# Sequence variants of a nanobody against myelin P2

Target, myelin P2 protein: MSNKFLGTWKLTSSENFDEYMKALGVGLGTRSLGNLAGPTVIISKSGDVITIRTESGFKNTEISFKLGQEFEETTADNRKTKSTVTLAGGKLNQVQKWNGNETTIKRELVDGKMVVECSMASVVCTRIYEQV

Starting binder, a 118-residue nanobody: EVQLVESGGGLVQPGGSLRLSCAASGFTLSSYQISWVRQAPGKGLEWIGRIDEGGSTAFNPSLQSLVTISRDNSKNTLYLQMNSLRAEDTATYYCARLDPKFEFRVYWGQGTTVTVSS

This is the structural model for those sequences.
């Protein structure tokens, strides 16, 4: 696993996040709080277990997993998903599956920034984080 | 420096009405989307509604019939009108500035506390 993802990351740019949340079925009130959030993402590793913690002003979430091993996740918008995270081509690729639906979250380091691409159906959201 | 200062909170009887103010400094209110948000004691944040640059509003569906948002550009001040108040509306009320193109920074006011009690 590339250690370059480890650390504390703060959101500095977000495009199309409202449309992504709409595609997930998130209601207007929760989307509005999500659009207000400036989350901090903390990525750490202990042995083979990777933990991604997201801290926002309205809701904190945390997932812990081993690469390639499916785990259960309750997302910030309260979906109960079967999720798998893999590392391929230097990207952390997360797939969340629930009720016959699927969304992907791809994390990549570009020029020292973490670029996160969220995809649901034809909607693509890009969020950029900088290390603190 | 960008600041948002909420005022107008206090004690109000059930069934009453209250108008909260959000005075902005360091920026022009009508250039940004501004939201009202509240937090009841021991609870998470709840989004109330927003006003956009052009003056269009949107509201949390659960609160839509009880609240309105207006803006006075000459005073650079945003208002939240709340009607038919209930004990469950007891909360600290904040206004928050959201950049319409980039959502990476949210400026929050310090809040104003509303207590709905007989």
């Amino acid at each position: 696993m590339s250690n370059k993802f480890l650390g504390t990351w703060k959101l500095t740019s977000s495009e199309n996040f409202d449309e992504y949340m709409k595609a997930l079925g998130v209601g207007l009130g929760t989307r509005s709080l999500g659009n207000l959030a400036g989350p901090t993402v903390i990525i750490s590793k202990s042995g083979d277990v990777i933990t991604i913690r997201t801290e926002s002003g309205f809701k904190n979430t945390e997932i812990s997993f081993k690469l390639g091993q499916e785990f259960e996740e309750t997302t910030a918008d309260n979906r109960k998903t079967k999720s798998t995270v893999t590392l391929a081509g230097g990207k952390l690729n997360q797939v969340q599956k629930w009720n016959g639906n699927e969304t992907t979250i791809k994390r990549e380091l570009v020029d020292g920034k973490m670029v996160v691409e969220c995809s649901m159906a034809s909607v693509v959201c890009t969020r950029i984080y900088e290390q603190v | 420096e960008v600041q948002l200062v909420e005022s107008g909170g206090g004690l109000v009887q059930p069934g009453g009405s209250l108008r909260l103010s959000c005075a902005a400094s360091g920026f022009t209110l009508s250039s940004y989307q501004i939201s009202w948000v509240r937090q009841a004691p021991g609870k998470g944040l709840e989004w109330i509604g927003r006003i956009d640059e052009g003056g269009s509003t949107a509201f949390n569906p659960s609160l839509q019939s009880l609240v309105t948002i207006s803006r006075d550009n000459s005073k650079n001040t945003l208002y939240l009108q709340m009607n038919s108040l209930r004990a469950e509306d007891t909360a600290t009320y904040y206004c928050a500035r959201l950049d319409p193109k980039f959502e990476f920074r949210v400026y929050w006011g310090q809040g104003t506390t509303v207590t709905v009690s007989s």

The target site comprises helical residues L28, G29, S32, L33, N35, L36 and A37, strand residues L11 to S14, and loop residues G38 and F58. Initially, binder framework residue W47 rests against target L28, G29, S32 and L33. In the binder's CDR3, L98 meets target N35 and L36, F104 covers target L11 to S13, and V106 meets target L36.

Numbering is sequential along each chain, not by an antibody scheme. All structures and outcomes here are computed predictions, untested by experiment. Each candidate is made from the working design, the best so far.

## 1. S35->R

Q: Predict the effect of S35->R on complex formation.

A: Complex formation is predicted to be disfavoured. Binder S35, in CDR1, only grazes target L36, and with arginine the binder has no reliable placement. A long, charged side chain may not fit there. The starting design stays.

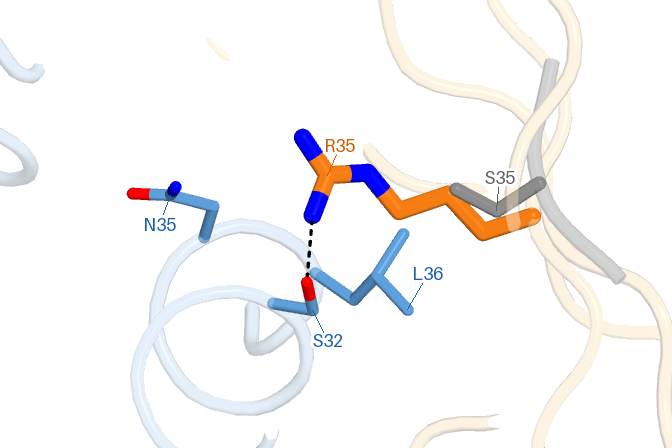
S35->R near target S32, N35 and L36, with the old side chain gray, the new one orange and target residues blue. Only one of the repeated predictions is pictured each time, with dashes for its possible hydrogen bonds; the description keeps to bonds found in a majority of the models.

## 2. F59->Y

Q: Would F59->Y be a step backward for this binder?

A: No, the prediction is more like standing still. Binder F59, in CDR2, brushes target L28, while tyrosine makes no lasting contact. The added hydroxyl appears to have no target partner, and F59 stays.

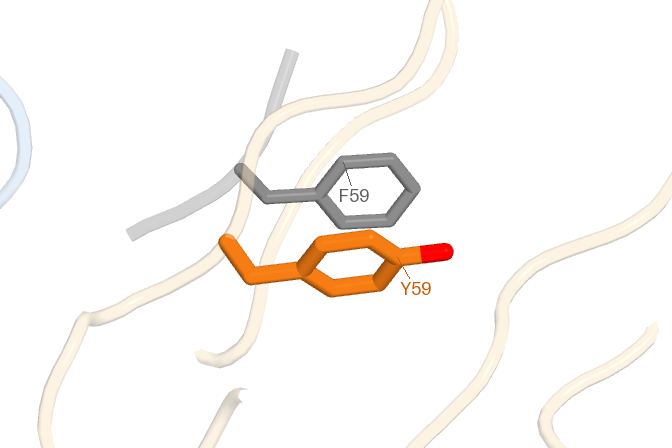
F59->Y, with no target residue close enough to be drawn.

## 3. E103->Y

Q: Claim: the E103->Y candidate binds better than the working design. Agree or disagree?

A: Disagree; predicted binding is about equal. In CDR3, the glutamate skims target S14, F17 and N35, and tyrosine skims S14 and N35. Neither the charge nor the ring seems to engage enough to matter. E103 stays.

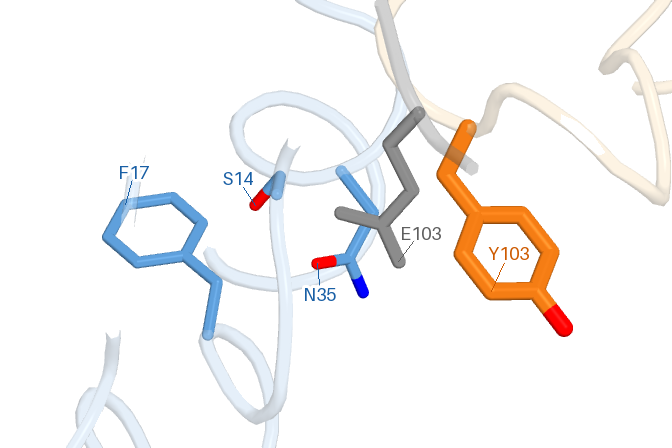
E103->Y beside target S14, F17 and N35.

## 4. A58->E

Q: If the A58->E candidate were made, would it lose grip on the target?

A: No, its grip is predicted to tighten. In CDR2, alanine hardly reaches target L28, whereas glutamate lies against it, probably using the nonpolar carbons beneath its charged tip. Elsewhere, binder framework residues V37 and L45 now meet target L33, and binder R50 hydrogen-bonds to target S32, suggesting closer seating against the helix. This becomes the working design.

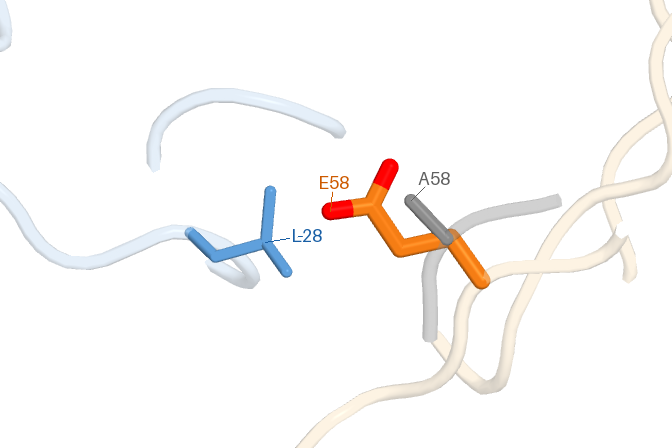
A58->E beside target L28.

## 5. S31->D/F59->Y/F102->G

Q: Where does S31->D/F59->Y/F102->G land relative to the working design?

A: On par, by prediction. Binder position 31, in CDR1, has no stable target contact with either residue, and position 59 brushes target L28 with either ring. In CDR3, F102 grazes target T12, whereas glycine makes a backbone hydrogen bond to target S13. The individual effects could be small or could cancel. The candidate is set aside.

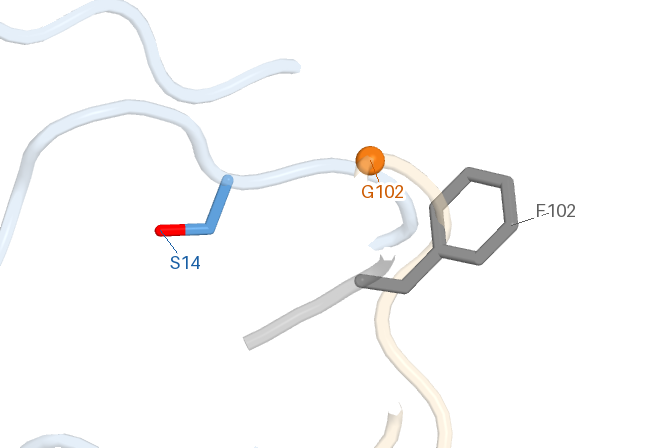
F102->G near target S14, with the old binder laid onto the new pose.

## 6. R50->Q/V106->W

Q: Say whether R50->Q/V106->W hurts or helps binding.

A: It hurts predicted binding badly. Beforehand, binder R50 in CDR2 hydrogen-bonds to target S32, and V106 in CDR3 sits against target L36. Afterward, no dependable bound arrangement emerges. Glutamine gives up reach and charge, and tryptophan may crowd the helix, but the blame cannot be divided. Neither replacement is kept.

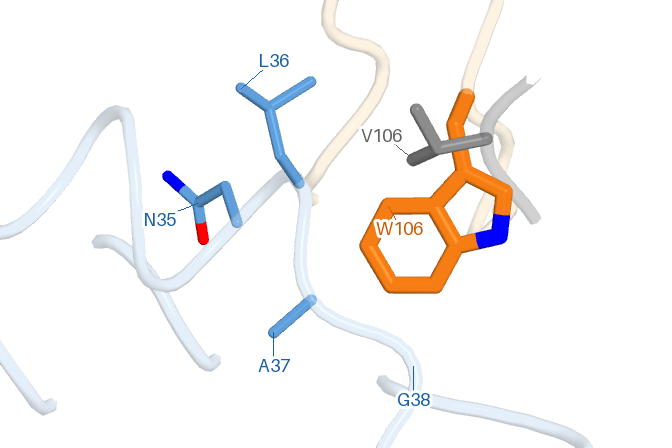
V106->W near target N35, L36, A37 and G38.

## 7. L98->M/D99->E

Q: Predict the effect of L98->M/D99->E on complex formation.

A: Complex formation is predicted to be favoured. Methionine rests on target N35 and L36 as leucine did, and neither acid at binder position 99 holds a target contact. The visible gain is a backbone hydrogen bond from binder F102 to target S13. Flexible methionine or longer glutamate may let CDR3 settle differently, though neither is isolated here. Both enter the working design.

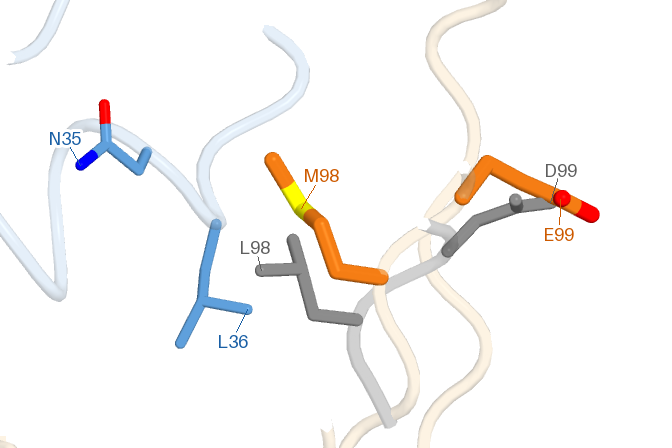
L98->M/D99->E with target N35 and L36.

## 8. K101->S

Q: Would K101->S be a step backward for this binder?

A: Yes, predicted binding worsens. The CDR3 lysine only grazes target S14, while serine forms a backbone-to-backbone hydrogen bond with it, and binder S35 settles against target L36. These gains do not explain the decline, a reminder that an extra hydrogen bond need not improve a design. K101 stays.

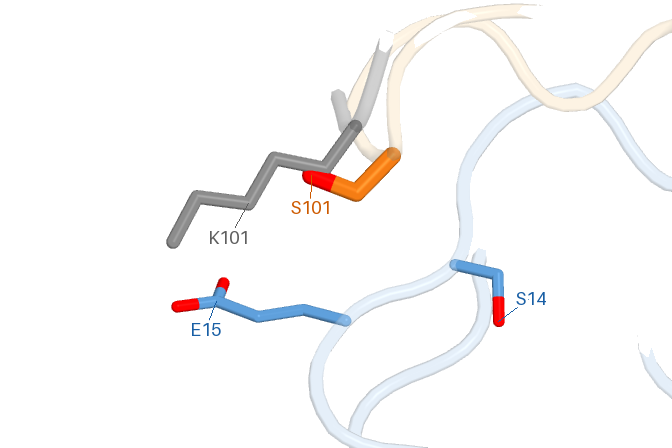
K101->S beside target S14 and E15.

## 9. S35->L

Q: Claim: the S35->L candidate binds better than the working design. Agree or disagree?

A: Disagree; it is predicted to bind far worse. Serine's light touch on target L36 might suggest room for a hydrophobic partner, yet leucine leaves the binder without a convincing placement. Since uncharged leucine and charged arginine both fare poorly, size is the likelier problem. S35 stays.

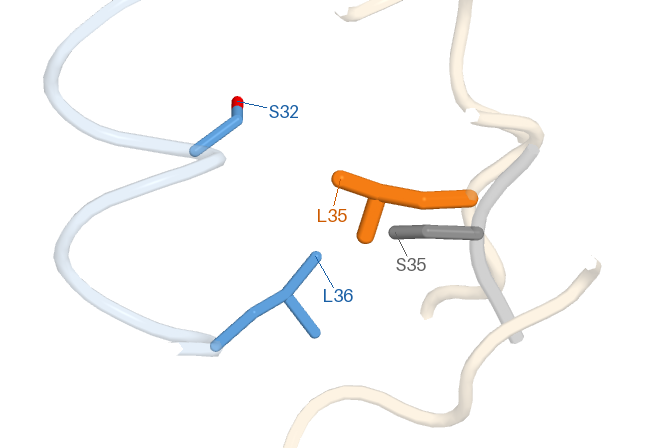
S35->L near target S32 and L36.

## 10. S35->K

Q: If the S35->K candidate were made, would it lose grip on the target?

A: Yes, its grip is expected to loosen greatly. Serine skims target L36, while the complex with lysine cannot be modelled reliably. Arginine, leucine and lysine are all larger than serine, which suggests little spare room at this CDR1 position. The working design is unchanged.

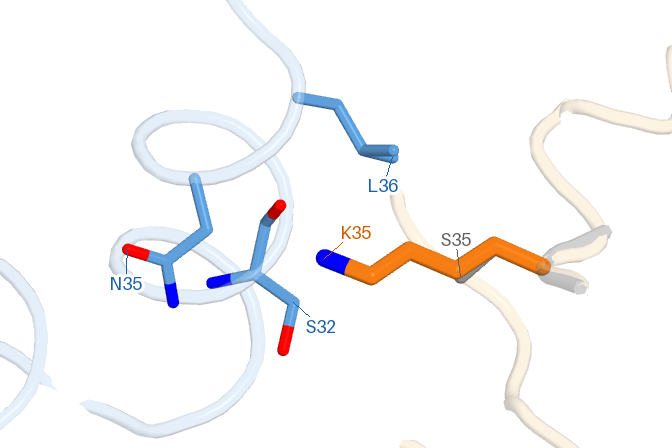
S35->K near target S32, N35 and L36, with the candidate laid onto the earlier design's pose.

## 11. F104->L

Q: Where does F104->L land relative to the working design?

A: Far below it in predicted binding. Binder F104 spans target L11, T12, S13, A37 and G38, and its backbone hydrogen-bonds to that of T12. Leucine contacts target L11 to S14 but loses A37, G38 and that bond. The bond from binder F102 to target S13 also disappears. A broad, flat ring apparently bridges the strand and the helix end as a smaller, branched group cannot. The replacement is dropped.

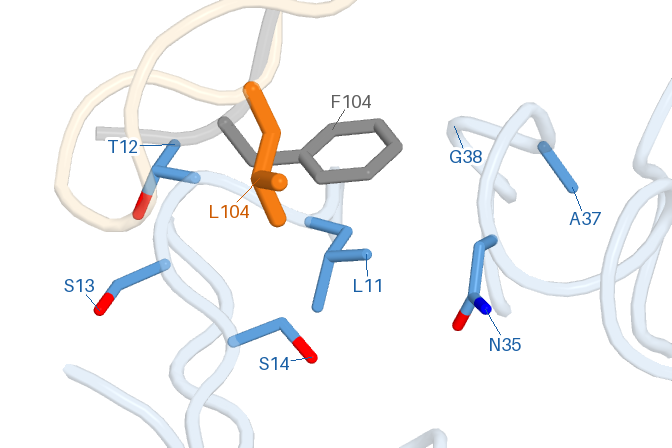
F104->L among target L11 to S14, N35, A37 and G38.

## 12. V106->L

Q: Say whether V106->L hurts or helps binding.

A: It hurts, and the predicted loss is large. Leucine keeps valine's contact with target L36 and adds target A37, so the contacts alone do not account for this. Perhaps compact valine fits where a longer side chain strains CDR3. That would be consistent with the tryptophan in candidate 6, although a second replacement was present there. V106 stays.

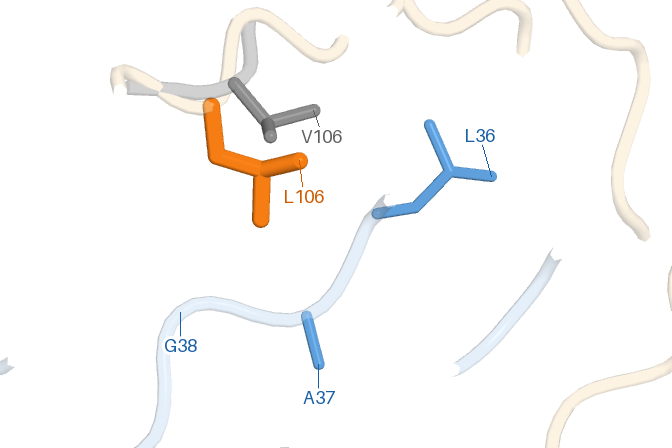
V106->L beside target L36, A37 and G38.

## 13. F102->G

Q: Predict the effect of F102->G on complex formation.

A: Complex formation is predicted to be favoured. Binder F102 leans on target E15 and makes a backbone hydrogen bond to target S13. Glycine keeps that bond, adds one to E15, and pairs backbone to backbone with target S14. Its freedom to adopt unusual backbone angles may let CDR3 follow the strand more closely. The same replacement appears in neutral candidate 5, but with other companions and an earlier background. G102 joins the working design.

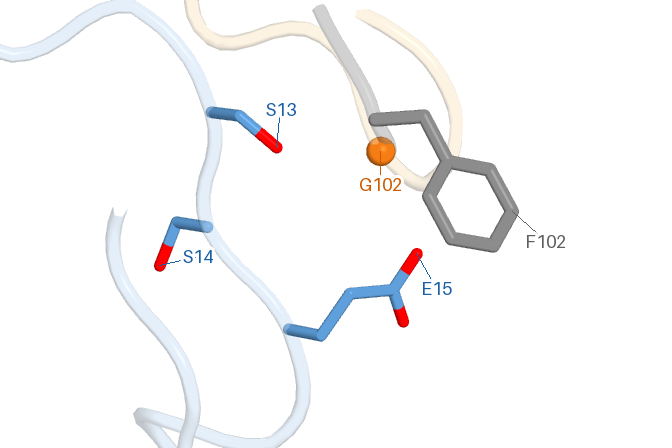
F102->G beside target S13, S14 and E15.

## 14. M98->L/P100->D/F104->Y

Q: Would M98->L/P100->D/F104->Y be a step backward for this binder?

A: No, a predicted step forward. Binder Y104 retains contact with target L11, T12, S13 and G38, though not A37, and keeps the backbone pairing with T12. It adds hydrogen bonds to the backbone of target N35 and G38, plausibly because its hydroxyl reaches polar groups exposed at the helix end.

The restored binder L98 only brushes target N35 and L36, where methionine sat firmly. Binder D100 grazes target S14, whereas proline had no lasting contact, and binder G102 loses its bonds to target S13, S14 and E15. Tyrosine's bonds may outweigh the losses, but no single replacement can be credited. All three are carried forward.

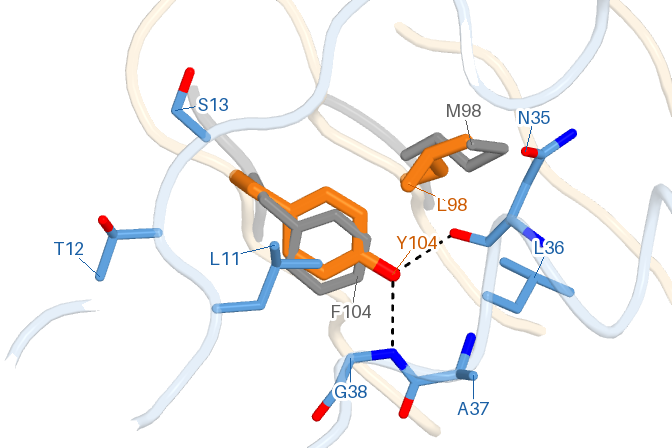
M98->L/F104->Y with target L11 to S13 and N35 to G38.

## 15. R50->T

Q: Claim: the R50->T candidate binds better than the working design. Agree or disagree?

A: Disagree; modelled binding is far worse. Threonine still hydrogen-bonds to target S32 and adds contact with target L28. Binder L98 also closes on target N35, and binder G102 regains bonds to target S13 and S14. However, binder framework residues L45, W47 and W108 lose their packing against target L33, L28 and L36, respectively. Arginine's length or charge may therefore support the framework's seating on the helix. R50 stays.

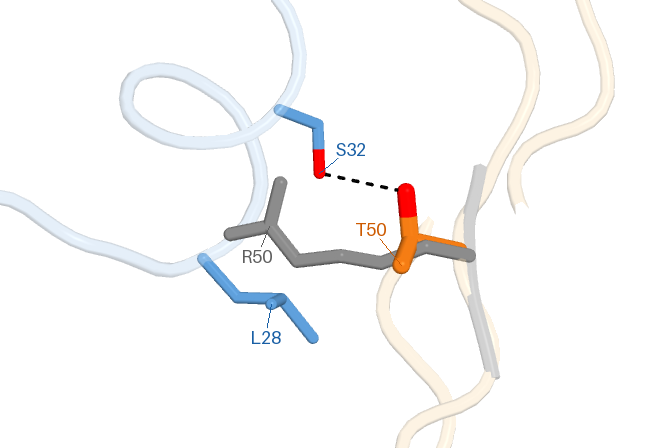
R50->T near target L28 and S32, with the old binder laid onto the new pose.

## 16. Y104->L

Q: If the Y104->L candidate were made, would it lose grip on the target?

A: Yes, its predicted grip loosens sharply. Tyrosine links the target strand to the backbone of target N35 and G38. Leucine offers neither ring nor hydroxyl and yields no trustworthy placement. Together with candidate 11, this suggests that hydrophobicity alone is insufficient here. Y104 stays.

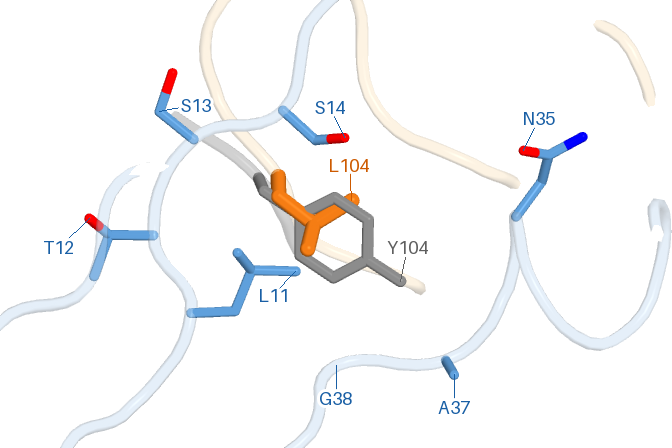
Y104->L among target L11 to S14, N35, A37 and G38.

## What this target wants from a binder

Candidate 14 is the best overall. It differs from the start by A58->E/D99->E/P100->D/F102->G/F104->Y, ranks far above it in the predictions, and has a confidently modelled interface.

Its sequence: EVQLVESGGGLVQPGGSLRLSCAASGFTLSSYQISWVRQAPGKGLEWIGRIDEGGSTEFNPSLQSLVTISRDNSKNTLYLQMNSLRAEDTATYYCARLEDKGEYRVYWGQGTTVTVSS

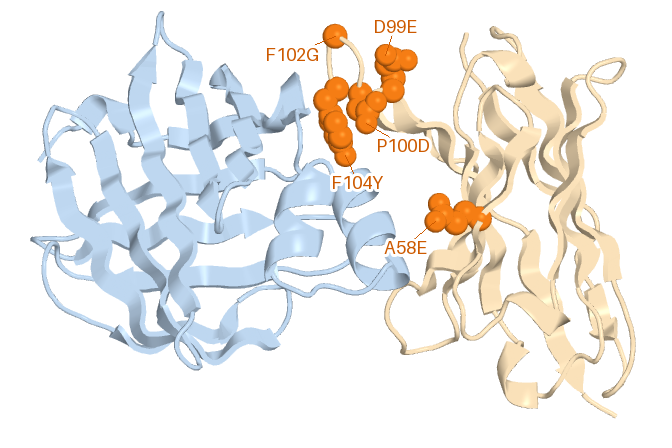
The whole final complex, with the target pale blue, the binder pale orange and side chains that differ from the start as orange spheres.

The predictions favour a hydrophobic framework face against the target's helical leucines. Binder V37 and L45 meet target L33, binder W47 covers target L28, G29, S32 and L33, and binder W108 meets target L36. Binder L45 and W108 also reach target F58. These framework positions are never varied, so their roles rest on modelled contacts. In CDR2, the favoured residues are arginine at 50, bonding to target S32, and glutamate at 58, reaching target L28.

In CDR3, the predictions favour an aromatic ring at 104 between the target strand and helix end, with tyrosine in the best design, and compact valine at 106 against target L36. Glycine at 102 helps as a single replacement, although its hydrogen bonds do not persist in the best design. The replacements tried at binder positions 59 and 103 matter little.

The predictions argue against enlarging binder S35, shortening R50, exchanging K101 for serine, or placing leucine at 104 or 106, even where a new local contact appears.